# Interface mutations in a nanobody designed against a grass D-aminoacyl-tRNA deacylase

A helix tyrosine, approached by both CDR1 and CDR3 of the starting nanobody, marks the binding site on this D-aminoacyl-tRNA deacylase from the grass family (Poaceae). All structures and binding changes here are computed from modelled interfaces, not measured.

Target sequence: MPDNLYGSLLVNCTYKGVPHLREDETPPQGGTPGWAAIPNPRIGPWLRLMQKIAAEQGLVPEFEITLEATHHGPVTSTPTMFVEIGSTEEYWGRQDAAQAIALVLRKGLGLEDGNDVGSWQGNGEKVLLGIGGGHYAPRHMDIVIKDGVWVGHLLSGYSLPMDTPSQVNGKTSGEVAGMWKHSIKVSYEATKAAFPGSEVIAHLDHKSFKGWQKNAVTSYLQEENIRIGKPSDFF

Starting nanobody: QVQLQESGGGLVQPGGSLRLSCAASGDIDDDYEFGWYRQSPGKQRELVATIYPEGRTYHVYSVKGRFTISRENAKNAWYLQMNSLKPEDTGVYYCHAIGLFMSPSWGQGTQVTVSS

Predicted structure:
Amino acid sequence: MPDNLYGSLLVNCTYKGVPHLREDETPPQGGTPGWAAIPNPRIGPWLRLMQKIAAEQGLVPEFEITLEATHHGPVTSTPTMFVEIGSTEEYWGRQDAAQAIALVLRKGLGLEDGNDVGSWQGNGEKVLLGIGGGHYAPRHMDIVIKDGVWVGHLLSGYSLPMDTPSQVNGKTSGEVAGMWKHSIKVSYEATKAAFPGSEVIAHLDHKSFKGWQKNAVTSYLQEENIRIGKPSDFF
Amino acid sequence: QVQLQESGGGLVQPGGSLRLSCAASGDIDDDYEFGWYRQSPGKQRELVATIYPEGRTYHVYSVKGRFTISRENAKNAWYLQMNSLKPEDTGVYYCHAIGLFMSPSWGQGTQVTVSS
């Protein structure tokens, strides 16, 4: 099927601070990390709400309901997320998709019955911090689409610059430089702040990493006492 | 590593148009994102527009409807068409490229001045 015939309904996590970690205006020198916006706790629950509504409205499978690892967006002091019709401009005029988004907003904000969707209650539950993948998050989606799963930041490879390490005798040598550590640290801390009392667990998209990248990320997470979870750890 | 060179800046009257070009040299693969940033006097560098590997674009609110990012894959080049220019669009415009797990590559910048 041609890509331009395939629509997307997206729930995005805004990372205003993470793109700045890769730019001069948020310099890495002196251990001054950039900002990661506080993720909106509603991302996971609203993804599932959108999936349900889109299925009921007959939009699936023509529209794919997915998460996007968003690293651009408005600067706000309030947790923000986007709910949008993605992909090609041909689909932006689809009134049925727009109505589904409107219904997600009405139900999600509690405008139909006073009961909003996705408020964090502080029950000591687990929260997924996604690490790796491309612009979309298919490996993390396999977990987050399941009932009861909470999601914080999704750090794609674009948010994880890792300089190619030096080689000695054809072997990788030395520490892996780049802003990837800062991206992980600030996003982990922002996720913890959004989910007080939670256990934040990293989930790696293993297929997106080269061996030396995966080893570096795994070692850093262990040094920081950030648990690395398999899918069953989130249910 | 990718090297980037901007061109197309200049002095223009309010309401006018300019087209910025960015040419890239070096190894670029299918997973690169391309973008334009700008830095106004006394302000931090800010995002203007991005074009993703699949061709989807994003424009910040202040330029949406006036600016259009596009790319020409055969030439490893991308563009920013700027219409209906306003004095607040004045600044140095930088092209930007980033691949998965790569540090960003930046151009040296091209000056855009919108003045009556």

Numbering runs sequentially along each chain, without an antibody scheme, and all mutations are in the binder. The tyrosine is target Y158, initially contacted by binder D31, E33, I98 and L100. Binder F101 lies among neighboring target residues, while CDR2 reaches target H135 and Y136.

Step 1. F101L+P104D is predicted to diminish binding sharply relative to the starting design. F101 makes backbone hydrogen bonds with target G157 and M162 and nestles against L160, F209 and Q213, whereas P104 has no lasting contact. The variant cannot be placed reliably, perhaps because leucine fills this largely nonpolar pocket less well or losing proline loosens CDR3.

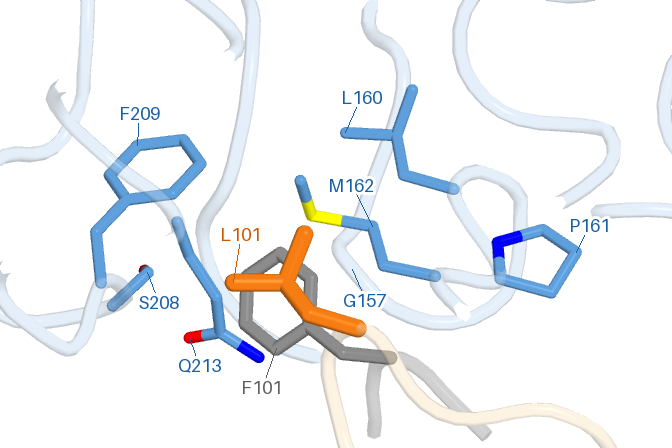
Binder F101L beside target L160, M162, F209 and Q213, with the old side chain gray, the new one orange and target residues blue. In every panel, a dashed line is a polar contact in that particular model; only those that persist from model to model count as bonds in the text.

Step 2. E54D+T57N+S103Y is predicted to boost binding and becomes the best design so far. Where serine only grazed the target, Y103 lies against target P161 and M179 and hydrogen bonds to the M179 backbone, plausibly benefiting from its long ring and terminal hydroxyl. D54 loses the glutamate's hydrogen bond to target Y136, and position 57 remains without a steady partner. The nanobody also resettles: its R56 switches salt bridges from target E68 to E64, its K64 meets target W92, and its L47 leaves target H72.

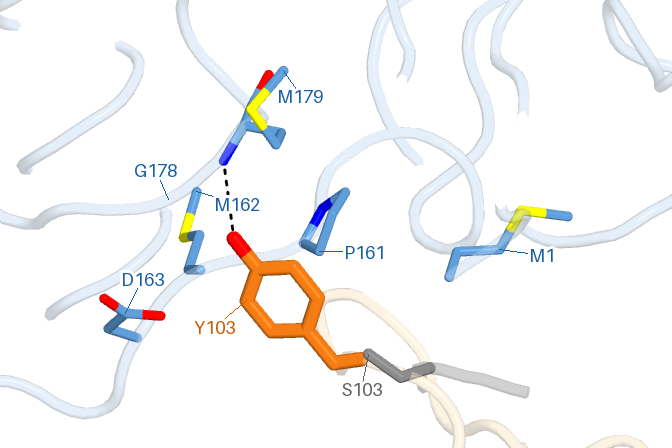
Binder S103Y with target P161, D163 and M179.

Step 3. A further boost in binding is predicted for P53A+M102E, and both mutations are carried forward. Position 53 only brushes target Y158 before and after, and position 102 stays marginal near target P161. The binder moves, and its R56 loses a hydrogen bond to target Y136. These contacts do not explain the gain.

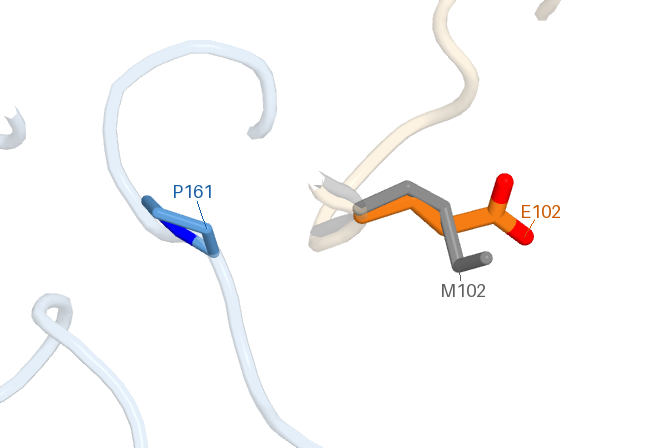
Binder M102E beside target P161.

Step 4. D54I+L100G is predicted to diminish binding greatly, so the step 3 design stands. I54 gains contact with target E64 and Y136, but G100 trades leucine's packing against target G157 and Y158 for a backbone hydrogen bond. In the altered orientation, binder D31 and E33 also lose their hold on Y158. A new salt bridge from binder D27 to target K210 apparently cannot compensate.

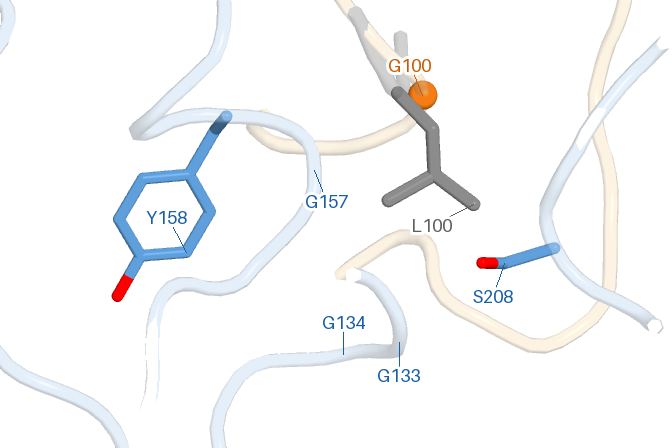
Binder L100G near target G157 and Y158.

Step 5. With Y52S+Y103G, predicted binding falls steeply. S52 hardly reaches target H135, on which the tyrosine rested, and G103 gives up the packing at target P161 and G178 and the hydrogen bond to M179. Binder E33 and R56 find new hydrogen bonds as the complex rearranges, but losing both rings probably costs more.

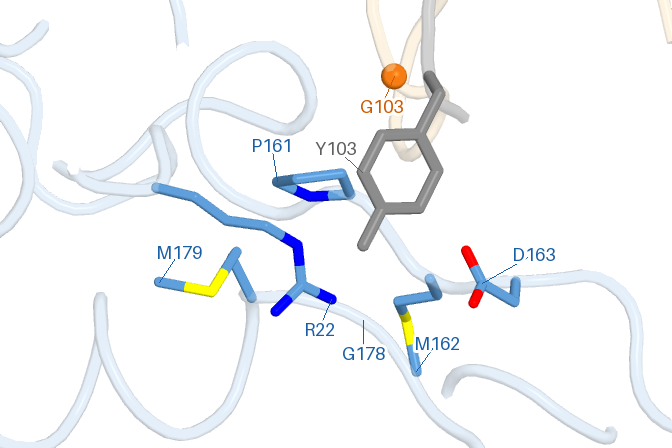
Binder Y103G with target P161, G178 and M179.

Step 6. E33V+D54V is predicted to diminish binding. V33 still leans on target Y158, and position 54 exchanges a faint contact with target Y136 for one with P2. Replacing these acidic side chains with nonpolar ones adds no evident packing, and the contacts leave the loss unexplained.

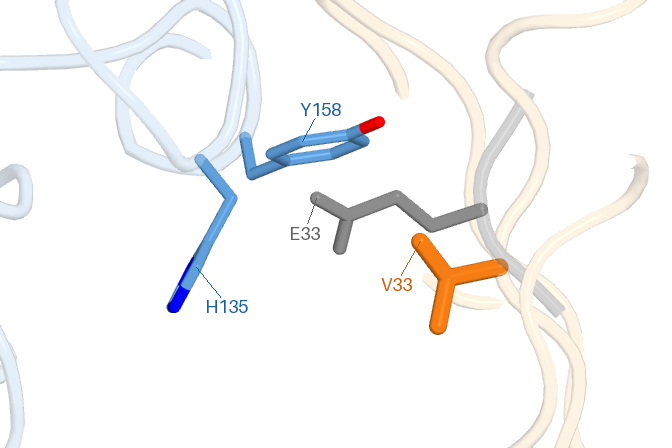
Binder E33V beside target H135 and Y158.

Step 7. A large drop in binding is predicted for Y32R+R56Y+I98V. Y56 hydrogen bonds to target E68 and touches S87 and H135, but a neutral ring cannot keep arginine's salt bridge with E64. The shorter V98 pulls back from target Y158, while position 32 stays peripheral. Either the lost charge pair or the looser packing could be responsible.

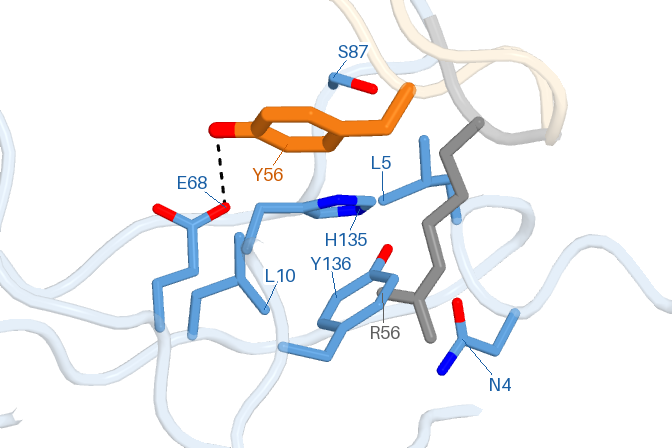
Binder R56Y among target E68, S87, H135 and Y136.

Step 8. D54H+L100V is predicted to diminish binding substantially. H54 loses the aspartate's light touch on target Y136, V100 retains target G157 and Y158, and binder Y52 gains target H71. Valine may fill its space less well than leucine, although such modest contact changes hardly account for the size of the loss.

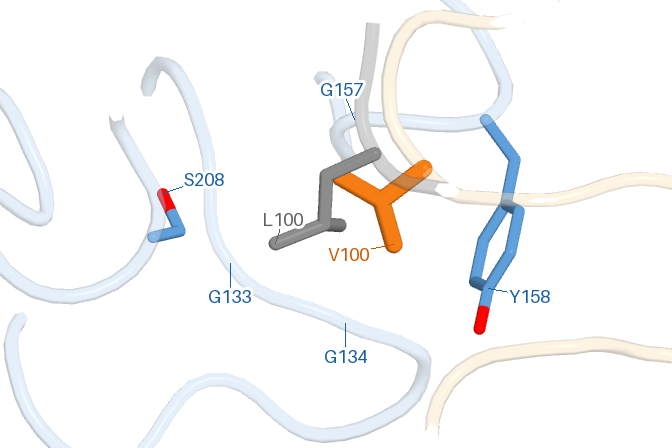
Binder L100V with target G157, Y158 and S208.

Step 9. For R56L+L100Y+F101I, the prediction is severely diminished binding. No dependable complex emerges, so the new contacts are unknown. The variant removes both the charge that pairs with target E64 and the ring beside target L160 and F209, which leaves the effect of Y100 impossible to separate.

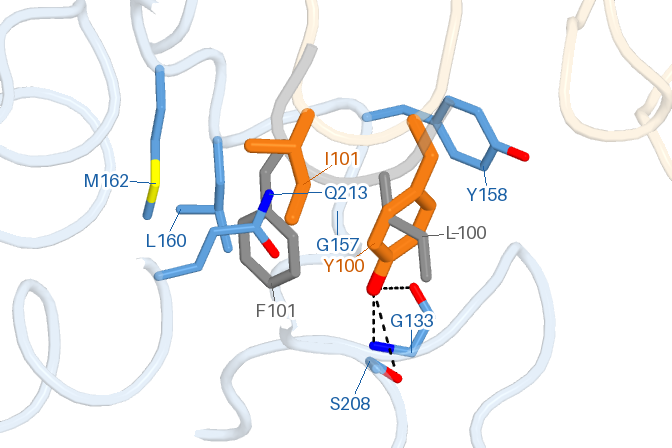
Binder F101I+L100Y near target G157, Y158, L160 and M162.

Step 10. Y32D+F101L+Y103R is predicted to diminish binding drastically. Again the model finds no convincing placement. Y32 only skimmed target Y158, so the likelier causes are the rings removed at binder positions 101 and 103, both of which lay closely against the target.

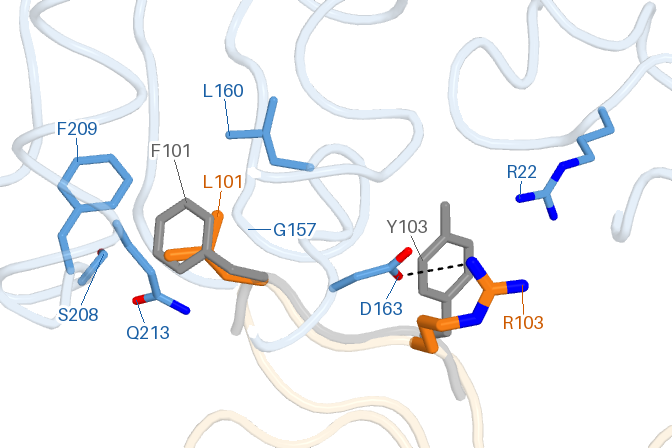
Binder F101L+Y103R with target R22, L160, D163 and F209.

Step 11. Predicted binding diminishes with D54S+Y103L. S54, like the aspartate, scarcely meets target Y136. L103 preserves packing against target P161 but loses G178 and cannot hydrogen bond to the M179 backbone, suggesting that nonpolar bulk supplies only part of what tyrosine offers.

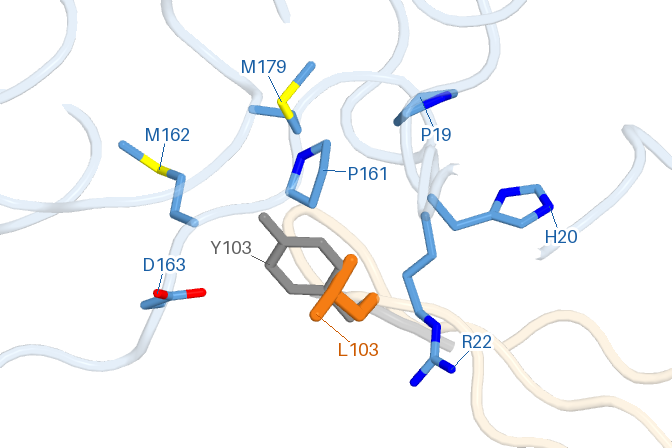
Binder Y103L beside target P161 and M179.

Step 12. I98Y+F101I is predicted to diminish binding heavily. The variant's position on the target is uncertain. A tyrosine might crowd target Y158 where I98 fitted, but every variant with an aliphatic replacement for F101 has proved similarly hard to place, which points toward the missing ring.

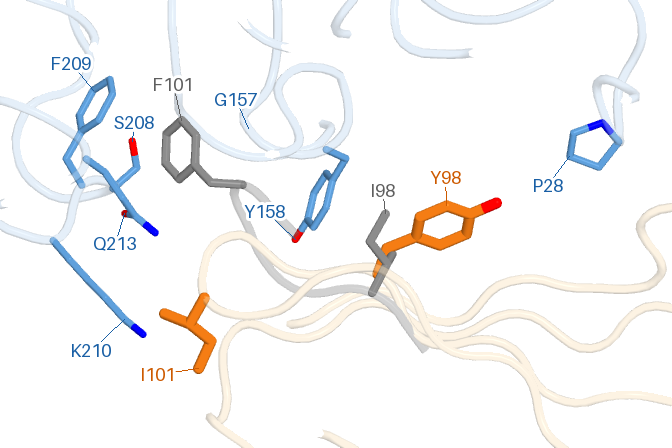
Binder F101I+I98Y laid onto the earlier design's pose, near target Y158, F209 and Q213.

Step 13. D54L+N57R+L100I brings a steep predicted decline in binding. No trustworthy binding mode is found. Of the replaced residues, only L100 had firm contacts, with target G157 and Y158. Isoleucine branches next to the backbone, as valine does, and may fit poorly there, though the CDR2 mutations could also contribute.

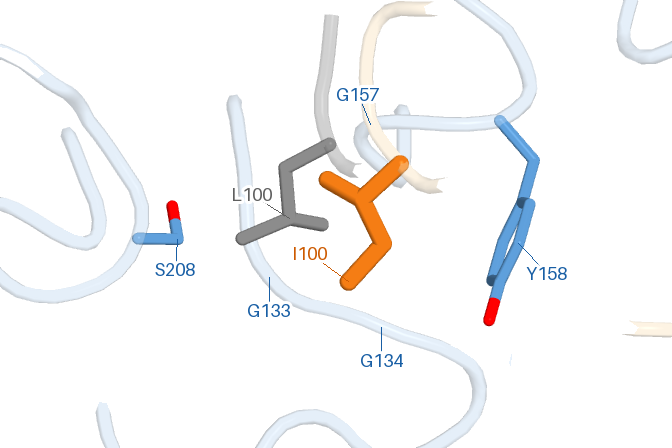
Binder L100I near target G134, G157 and Y158.

Step 14. D31Y+G99Q+E102N is predicted to diminish binding markedly. Y31 loses the backbone hydrogen bond to target Y158 and merely grazes it and K207. Positions 99 and 102 remain at the fringe of the interface. The lost bond may matter, as may replacing a glycine that could help CDR3 bend.

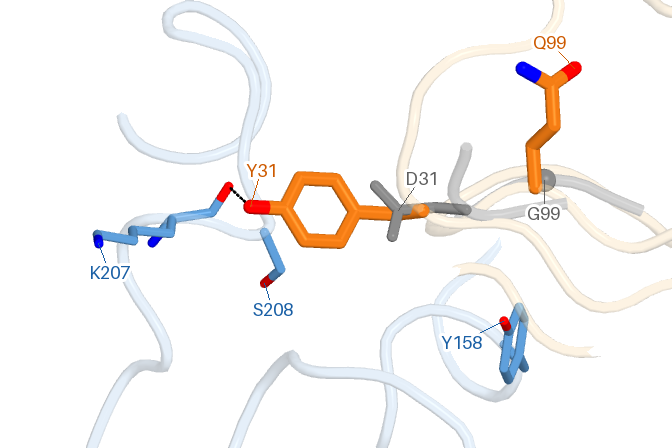
Binder D31Y+G99Q with target Y158, K207 and S208.

Step 15. Binding is predicted to diminish greatly with A53P+L100P. P53 restores the starting residue and stays marginal, while P100 keeps leucine's partners, target G157 and Y158. The binder reorients, and its R56 regains a hydrogen bond to target Y136. The contacts offer no clear cause, but proline may constrain the backbone next to binder F101.

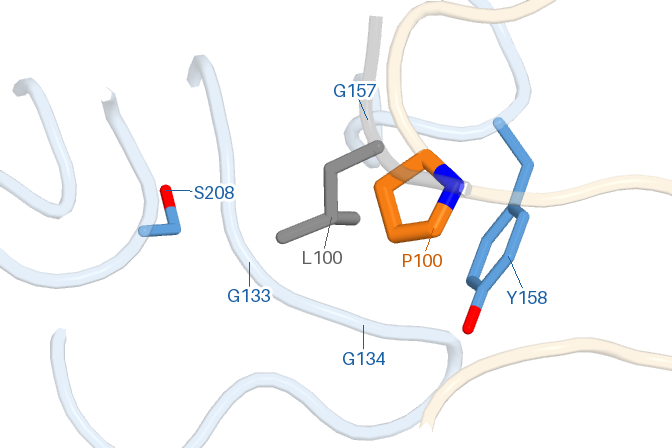
Binder L100P beside target G157 and Y158.

Step 16. D31N+L100Y is predicted to boost binding, replacing the step 3 design as the best design so far. N31 preserves the backbone hydrogen bond to target Y158. Y100 keeps target G157 and Y158, extends to G133, G134 and S208, and hydrogen bonds to the G134 backbone, while binder F101 cedes S208. Glycines leave backbone accessible to a flat ring and its hydroxyl, making Y100 the likelier contributor, although it is not tested alone. Unlike in step 9, R56 and F101 are intact.

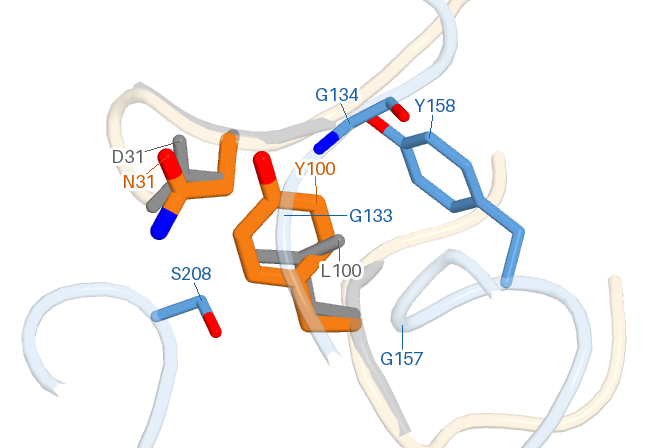
Binder L100Y+D31N with target G133, G134, G157, Y158 and S208.

Step 17. E33D+Y103S is predicted to diminish binding strongly. D33 gains hydrogen bonds to target Y158, but binder N31 loses its own. Y103 had by now been hydrogen bonding to target R22, D163 and the M179 backbone, whereas S103 keeps only a glancing contact with P161. Serine is probably too short to span this patch.

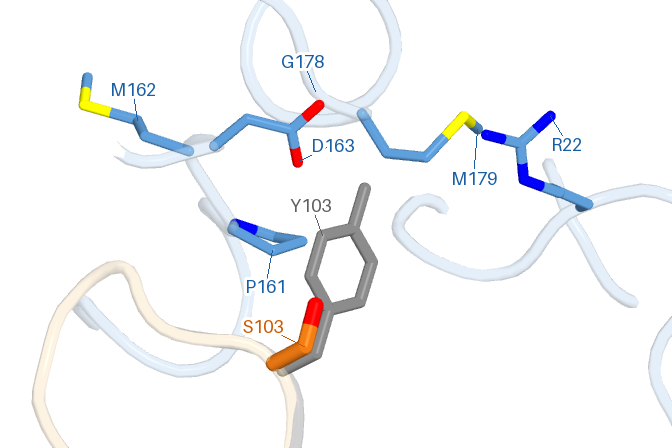
Binder Y103S among target R22, P161, D163 and M179.

The best design overall comes from step 16 and carries D31N+P53A+E54D+T57N+L100Y+M102E+S103Y. Its interface is modelled with confidence, and its predicted binding far exceeds that of the start.

Final nanobody: QVQLQESGGGLVQPGGSLRLSCAASGDIDDNYEFGWYRQSPGKQRELVATIYADGRNYHVYSVKGRFTISRENAKNAWYLQMNSLKPEDTGVYYCHAIGYFEYPSWGQGTQVTVSS

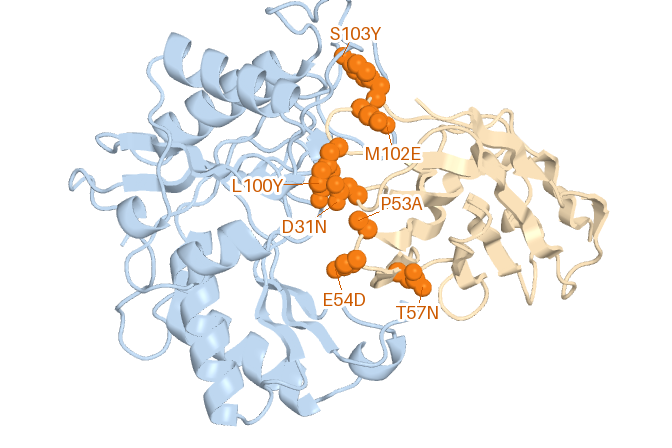
The final complex, with the target pale blue, the binder pale orange and side chains that differ from the start as orange spheres.

Because mutations always come in groups, preferences at single positions are inferred. The predictions favor an aromatic CDR3: tyrosine at 100 against target G133 and G134, phenylalanine at 101 in the pocket formed by target L160, M162 and F209, and tyrosine at 103 over target P161 with its hydroxyl available for hydrogen bonding. Around target Y158, they favor binder N31, E33 and I98. In CDR2, they favor a ring at 52 beside target H135 and arginine at 56 opposite target E64. Binder N57 adds a hydrogen bond to target D3, and framework Y37, L47, Y61 and K64 extend the interface to target P28, Q29 and W92.

The predictions argue against aliphatic replacements for F101, a shorter side chain at 103, loss of the charge at 56, and glycine, proline, valine or isoleucine at 100. No variant with a nonpolar residue at 54 improves predicted binding.